# A nanobody against a carboxymuconolactone decarboxylase-like protein

The target is a carboxymuconolactone decarboxylase-like domain-containing protein from Bacillales.

Target sequence: MRINAEQNLENYRKGIEQLNEHLPNAISEYNRFTGESFEGGEIDRPHKHLMALAISIKDGDEASITYHMDQCVAMECTDQQIYETMVVAAGYGGGSAMSQGVTAGLEILKQLRNR

Starting nanobody, numbered sequentially rather than by an antibody scheme: QVQLQESGGGLVQAGGSLRLSCAASERLDGSYGVGWFRQGPGKEREFAAAISFSDGRTYYADSVKGRFTISRDNDKNTVYLQMNSLKPDDTAVYYCAANFVFFYYLTTGEKSYQYWGQGTQVTVSS

A model of the two together, with the target as the first chain:
């Protein structure tokens, strides 16, 4: 199927909205926990999202790749930072991570930059 | 790290208007959502309105829908709550709160919000 970054984000939003309707306390706690996890500290927020981008590329998780790429773009990460992150993921995860980075990752980045 | 400061509260007659401001200590990029919560006398704090900085989507509690409007400035470091047609039941301390919009969903649950202002009192007399 063709990658559509905006549709990936919308699908996630709609899914979370549906889950929140049924489990509002669990979703609230999840959002709080993730907010604390990505709070800037010795490692600032943009770099925490570059870390998560590398993990999602290694896992081949297109929804998470899209989400963390969107966060990186929103926080003004450079293309060079994102490219280096992809290569770290591939250095650790091998050929499957490289394939995810240079196909899904680059296409998602392109779409989010041109939005 | 984000610090929030509310302003614009005060005393107003029923039917009147007030505009609350929430100033952030830094520019809020598209990863943020900002909400307004309020706590009336003897009541639990409740959601009033929120805005997503990722896409500008807004959310309102039923009790304020049509009367309150949330917006943000062009520099993305101030959020406004325009309150029209005020009623005595709107009397409350109003709190500005922010979170990261990690999943494109602005929650009405206060537990999701990481950063909180000190609050500003709004009193609506009859």
């Amino acid at each position: 199927m063709r990658i559509n970054a905006e549709q990936n984000l919308e699908n996630y939003r709609k899914g979370i909205e549906q889950l929140n309707e049924h489990l509002p306390n669990a979703i609230s706690e999840y959002n709080r926990f993730t907010g604390e996890s990505f709070e800037g500290g010795e490692i600032d927020r943009p770099h925490k999202h570059l870390m998560a981008l590398a993990i999602s590329i290694k896992d081949g998780d297109e929804a998470s790749i899209t989400y963390h790429m969107d966060q990186c773009v929103a926080m003004e990460c450079t293309d060079q930072q994102i490219y280096e992150t992809m290569v770290v993921a591939a250095g650790y995860g091998g050929g499957s991570a490289m394939s995810q980075g240079v196909t899904a990752g680059l296409e998602i980045l392109k779409q989010l930059r041109n939005r | 790290q984000v610090q929030l400061q509310e302003s614009g509260g005060g005393l107003v007659q029923a039917g009147g208007s007030l505009r609350l401001s929430c100033a952030a200590s830094e520019r809020l990029d598209g990863s943020y959502g900002v909400g307004w919560f309020r706590q009336g006398p003897g009541k639990e704090r409740e959601f009033a309105a929120a805005i997503s900085f990722s896409d500008g989507r807004t959310y309102y509690a039923d009790s304020v829908k049509g009367r309150f409007t949330i917006s943000r400035d062009n520099d993305k470091n101030t959020v406004y709550l325009q309150m029209n047609s005020l009623k005595p039941d709107d009397t409350a301390v109003y709190y500005c709160a922010a979170n990261f919009v990690f999943f494109y969903y602005l929650t009405t649950g206060e537990k999701s919000y990481q950063y909180w202002g000190q609050g500003t009192q709004v009193t609506v007399s009859s």

All structures and binding outcomes described here are computational predictions, and none has been measured.

## 1. Variant Y32V

Y32V, in CDR1, is predicted to bring essentially no change from the starting design, which remains the parent, the best design so far. Neither molecule is placed reliably on the target, so trading an aromatic ring for a small branched side chain cannot be interpreted through contacts.

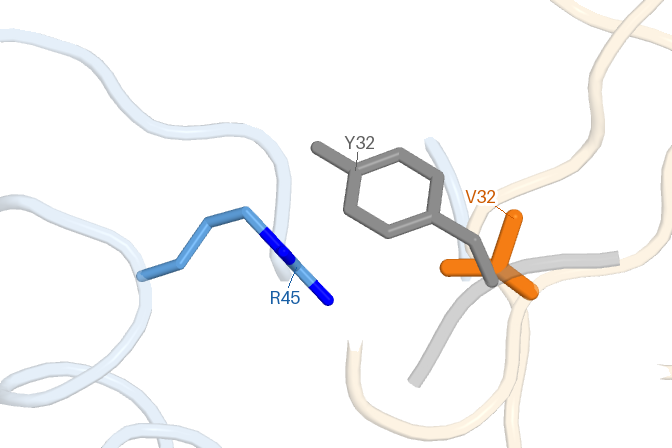
Y32V near target Arg45, with the old side chain in gray, the new one in orange and the target in blue. Dashes in these pictures mark polar contacts in a single prediction; only those that persist from model to model count as bonds in the text.

## 2. Variant Y113R

When introduced into CDR3, Y113R impairs predicted binding. The mutation replaces an aromatic side chain with a flexible, positively charged one, but the binding geometry is uncertain before and after, leaving the loss unexplained. Tyr113 stays in the binder.

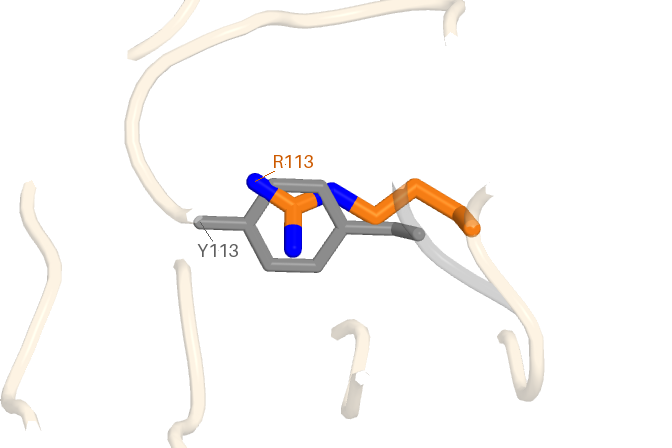
Y113R, with the parent superimposed on the variant's pose and no target residue near enough to draw.

## 3. Variant D29I/S112N

The computed outcome for D29I in CDR1 together with S112N in CDR3 is a loss relative to the parent. The binder still has no well-defined position on the target, and the cost cannot be assigned to either mutation alone. Both are dropped.

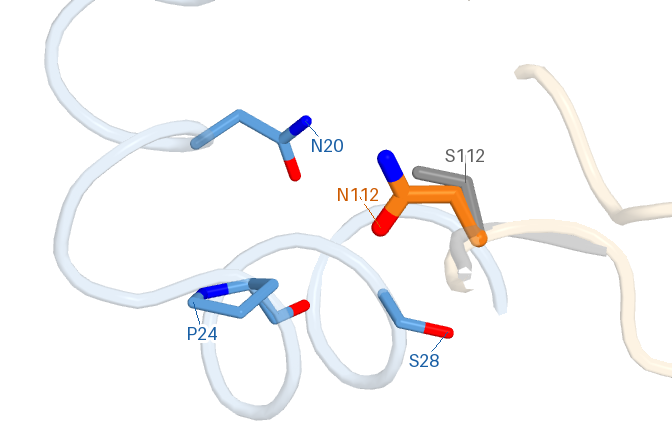
S112N with target Asn20, Pro24 and Ser28, the parent superimposed on the variant's pose.

## 4. Variant S54R

According to the model, S54R in CDR2 probably enhances recognition of the target. A well-defined complex now appears, in which binder Arg54 forms salt bridges with target Glu6 and Asp70. Arginine offers reach and positive charge that serine lacks, and pairing with these acids plausibly outweighs repulsion from the target's nearby Arg115. This variant becomes the parent.

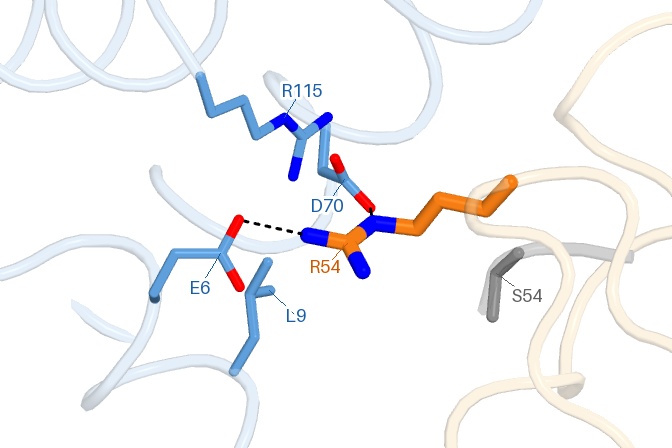
S54R with target Glu6, Leu9, Asp70 and Arg115.

## 5. Variant Y32E

With Y32E in CDR1, predicted binding is sharply down against the parent. Binder Tyr32 rests against target Arg45 in the parent, whereas the variant has no dependable placement. Glutamate might seem a natural partner for arginine, but it may be a poor substitute for the ring's broad surface. The earlier tolerance of valine says little, since that parent had no defined interface to lose. Tyrosine is retained.

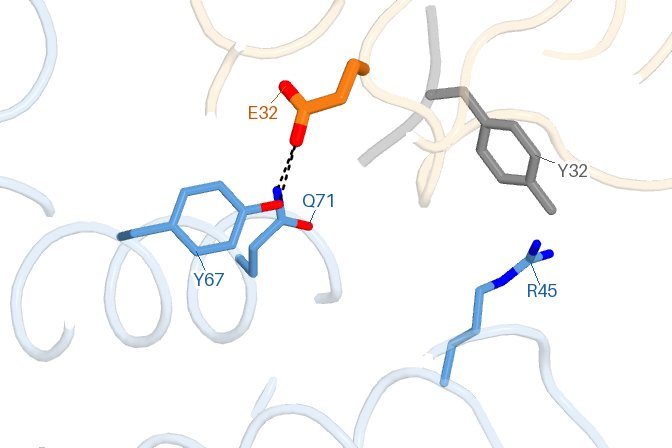
Y32E with target Arg45, Tyr67 and Gln71.

## 6. Variant Y59H

If the binder takes on Y59H in CDR2, its engagement with the target is expected to be greatly impaired. Binder Tyr59 only grazes target Arg13, yet with histidine the whole complex becomes uncertain. So light a contact does not explain so large a loss, though tyrosine may help support the binder's own loops. The parent stands.

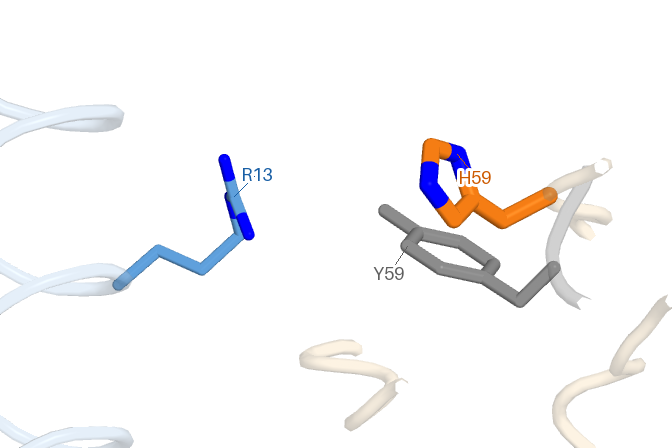
Y59H beside target Arg13.

## 7. Variant R54L

R54L, in CDR2, is a large predicted regression from the parent. Leucine cannot form the salt bridges to target Glu6 and Asp70, and the binder no longer settles into a clear orientation. Since neither serine nor the bulkier leucine yields a defined complex, arginine's charge and reach appear to be what count. The binder keeps Arg54.

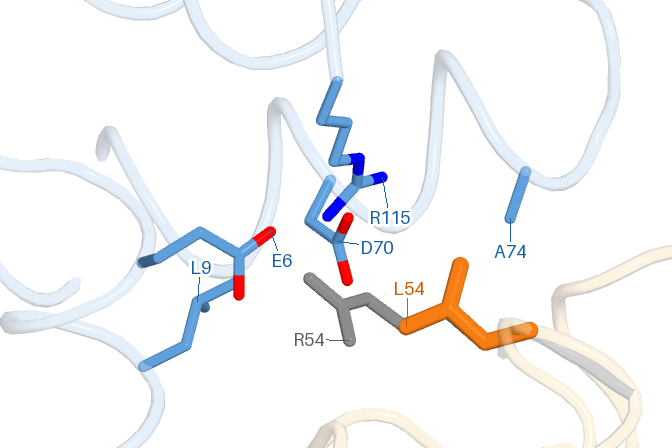
R54L superimposed on the parent's pose, with target Glu6, Leu9, Asp70, Ala74 and Arg115.

## 8. Variant F100I/G109N

Introduced together into CDR3, F100I and G109N improve predicted binding. Binder Phe100 lies against target Gly35, Phe38 and Arg45; isoleucine keeps Gly35 and Arg45 but exchanges Phe38 for Glu39. Binder Gly109 has no consistent partner, whereas asparagine touches and hydrogen-bonds to target Ser28. Binder Ser112 also gains a hydrogen bond to the Ser28 backbone.

Better shape fit, added polar contacts or both could be responsible, as neither mutation is tested alone. Both pass into the new parent.

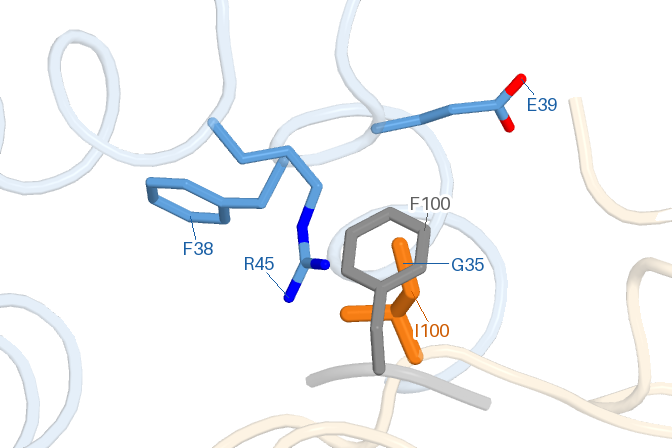
F100I with target Gly35, Phe38, Glu39 and Arg45.

## 9. Variant Y105F

The modelled outcome for Y105F in CDR3, compared with the parent, is a wash. Either ring lies against target Arg13, Ile16, Glu17, Asn20 and Ile27, but phenylalanine gives up the hydrogen bond to Asn20. The hydroxyl seems to add little, perhaps because bonding to the target only replaces bonding to water. The parent keeps its tyrosine.

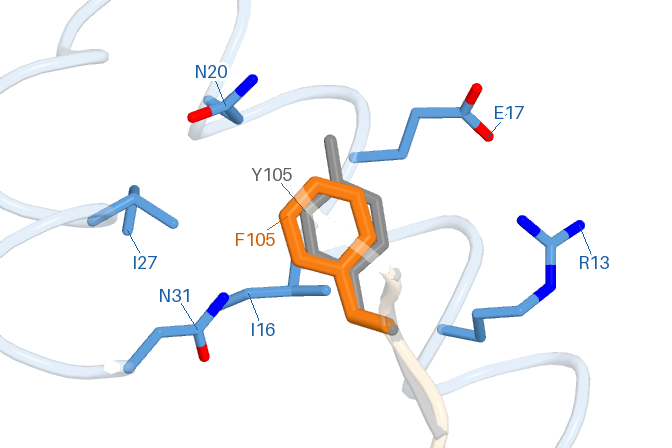
Y105F with target Arg13, Ile16, Glu17, Asn20, Ile27 and Asn31.

## 10. Variant F103W

In the model, F103W in CDR3 probably impairs recognition. Binder Phe103 nestles among target Tyr12, Ala63, Ser64 and Tyr67. Tryptophan keeps these neighbours, reaches Ile16 and Tyr30, and hydrogen-bonds to Tyr12 and Tyr30.

Other binder residues gain contacts too, but Tyr105 leaves target Arg13, and Lys111 loses its backbone hydrogen bond to target Arg32. The larger ring may shift the loop at a cost that its new contacts do not repay. Phenylalanine is retained.

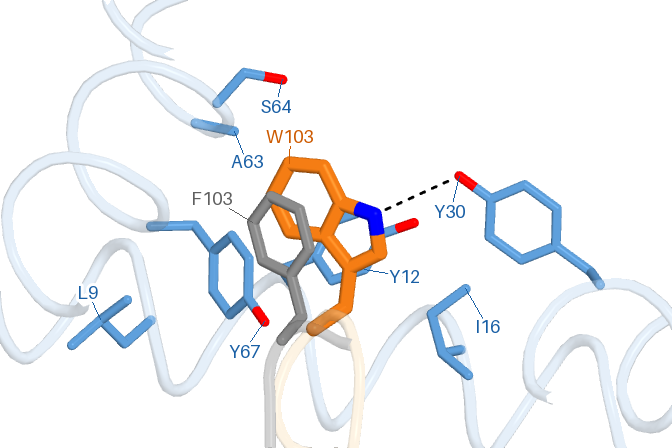
F103W with target Tyr12, Ile16, Tyr30, Ala63, Ser64 and Tyr67.

## 11. Variant S112G

With S112G in CDR3, computed binding is down against the parent. Binder Ser112 hydrogen-bonds to the backbone of target Ser28, a residue that glycine merely brushes. Binder Tyr105 and Lys111 again lose their respective contacts with target Arg13 and Arg32. Removing the hydroxyl while freeing the backbone may loosen this stretch of the loop, and the mutation is not kept.

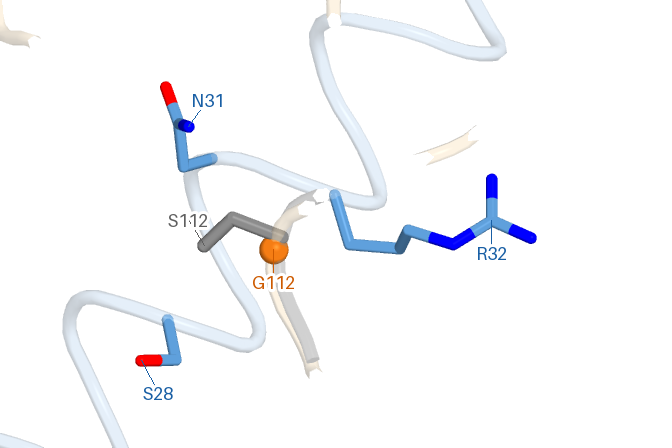
S112G with target Ser28, Asn31 and Arg32.

## 12. Variant D29H

If CDR1 takes on D29H, engagement is expected to weaken. Binder Asp29 forms a salt bridge with target Arg45, while histidine makes only glancing contact with Arg45 and Met75. New hydrogen bonds, from binder Tyr32 to Arg45 and from binder Ser112 to target Ser28, apparently do not make up for the lost charge pair. The result agrees with that of the earlier variant containing D29I, and aspartate stays.

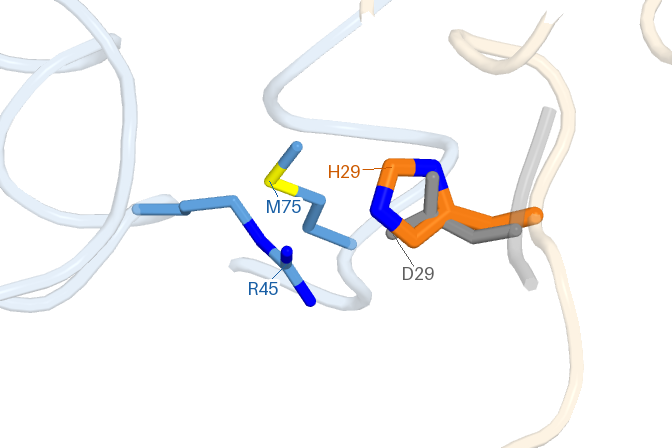
D29H with target Arg45 and Met75.

## 13. Variant Y104L

Y104L, in CDR3, is a predicted step back from the parent. Binder Tyr104 fits against target Leu9, Tyr67 and Asp70 and hydrogen-bonds to Asp70 and Gln71. Leucine loses all of this and only skims target Arg13.

Binder Phe103 also moves from target Ala63 and Ser64 toward Ile16 and Tyr30, and binder Tyr115 no longer rests on target Glu39. Tyrosine's ring and polar tip thus seem to hold the loop in register. The parent is unchanged.

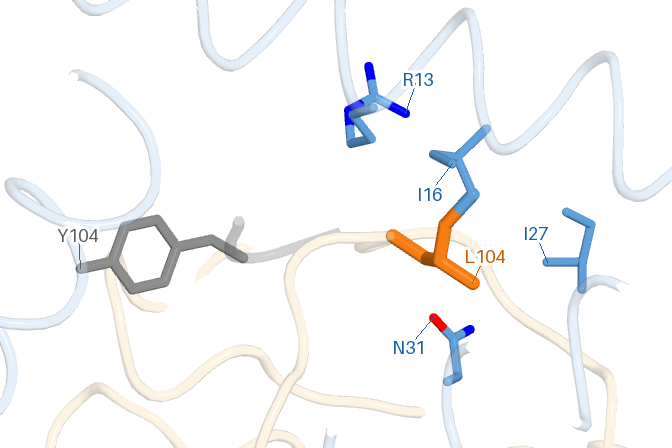
Y104L with target Arg13, Ile16, Ile27 and Asn31, the parent superimposed on the variant's pose.

## 14. Variant S112T

When introduced into CDR3, S112T severely impairs predicted binding. Threonine presses against target Ser28 and Asn31 but lacks serine's hydrogen bond to the Ser28 backbone. Binder Phe103 leaves target Ala63 and Ser64, and binder Tyr104 replaces Tyr105 against target Arg13. A new salt bridge from binder Arg27 to target Glu76 does not rescue the variant.

Glycine and threonine both lose the same backbone bond, and crowding by threonine's extra methyl group may explain its greater cost. Serine is retained.

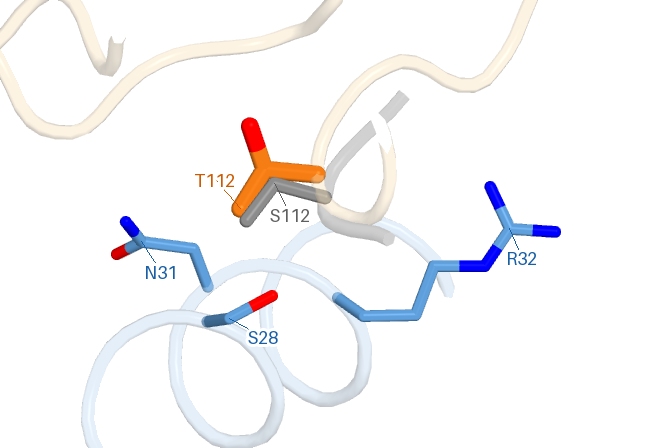
S112T with target Ser28, Asn31 and Arg32.

## 15. Variant V101L

The predicted outcome for V101L in CDR3, set against the parent, is a large gain. Valine and leucine make the same backbone hydrogen bond to target Tyr67, so direct contacts do not explain it. Elsewhere, binder Phe102 gains contact with target Tyr12, while binder Asn109 loses its hydrogen bond to target Ser28. Leucine may favor a loop shape that seats the neighbouring ring better. This variant becomes the parent.

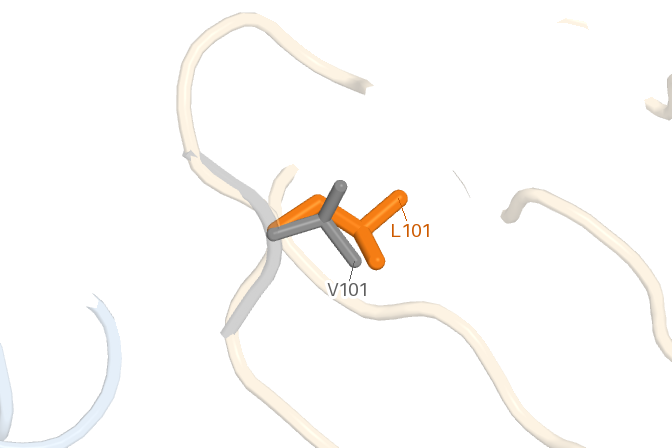
V101L, with no target residue close enough to draw.

## 16. Variant S31P

By the model's estimate, S31P in CDR1 probably impairs recognition by a wide margin. Binder Ser31 hydrogen-bonds to target Arg45, whereas proline lies against target Gln71 and Met75. Binder Asp29 also loses its salt bridge to Arg45, and binder Gln114 its hydrogen bond to target Glu39. Proline removes the hydroxyl and constrains the backbone, plausibly turning CDR1 away from the arginine. The mutation is dropped.

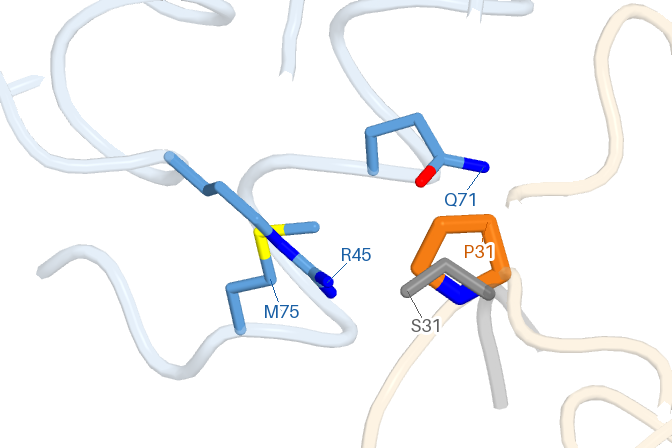
S31P with target Arg45, Gln71 and Met75.

## The final design and what the target wants

The best design overall is variant 15, which carries S54R, F100I, V101L and G109N. It is predicted to bind far better than the starting nanobody, through a confidently modelled interface.

Final sequence: QVQLQESGGGLVQAGGSLRLSCAASERLDGSYGVGWFRQGPGKEREFAAAISFRDGRTYYADSVKGRFTISRDNDKNTVYLQMNSLKPDDTAVYYCAANILFFYYLTTNEKSYQYWGQGTQVTVSS

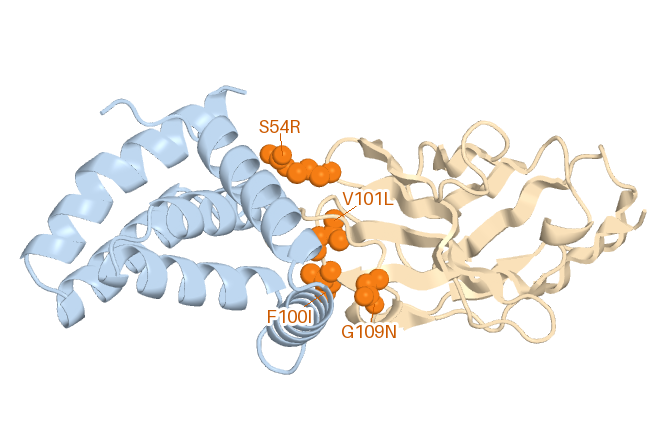
The final complex, with the target in pale blue, the binder in pale orange and the side chains that differ from the start as orange spheres.

The predictions favor an aromatic stretch of CDR3 laid against the target's helices. Binder Phe102, never varied here, meets target Tyr12, Tyr30, Thr34, Phe38 and Tyr67. Around it, the binder fares better with leucine than valine at 101, with phenylalanine than tryptophan at 103, and with tyrosine than leucine at 104, where it can bond to target Asp70 and Gln71. Position 105 accepts tyrosine or phenylalanine. Binder Ile100 and Asn109 are supported only as a pair.

Around this core, the predictions favor closely matched polar partners: arginine at binder position 54 for target Glu6 and Asp70, aspartate at 29 and serine at 31 for target Arg45, and serine at 112 for the backbone of target Ser28. The binder's tyrosines at 32, 59 and 113 are also best kept, although the reasons are less clear.

The changes to avoid, by these predictions, are those that remove the charge at 29 or 54, put proline at 31 or glutamate at 32, or add bulk at 103 or 112. Extra contacts alone are a poor guide, because a mutation that makes new ones can displace others across the interface.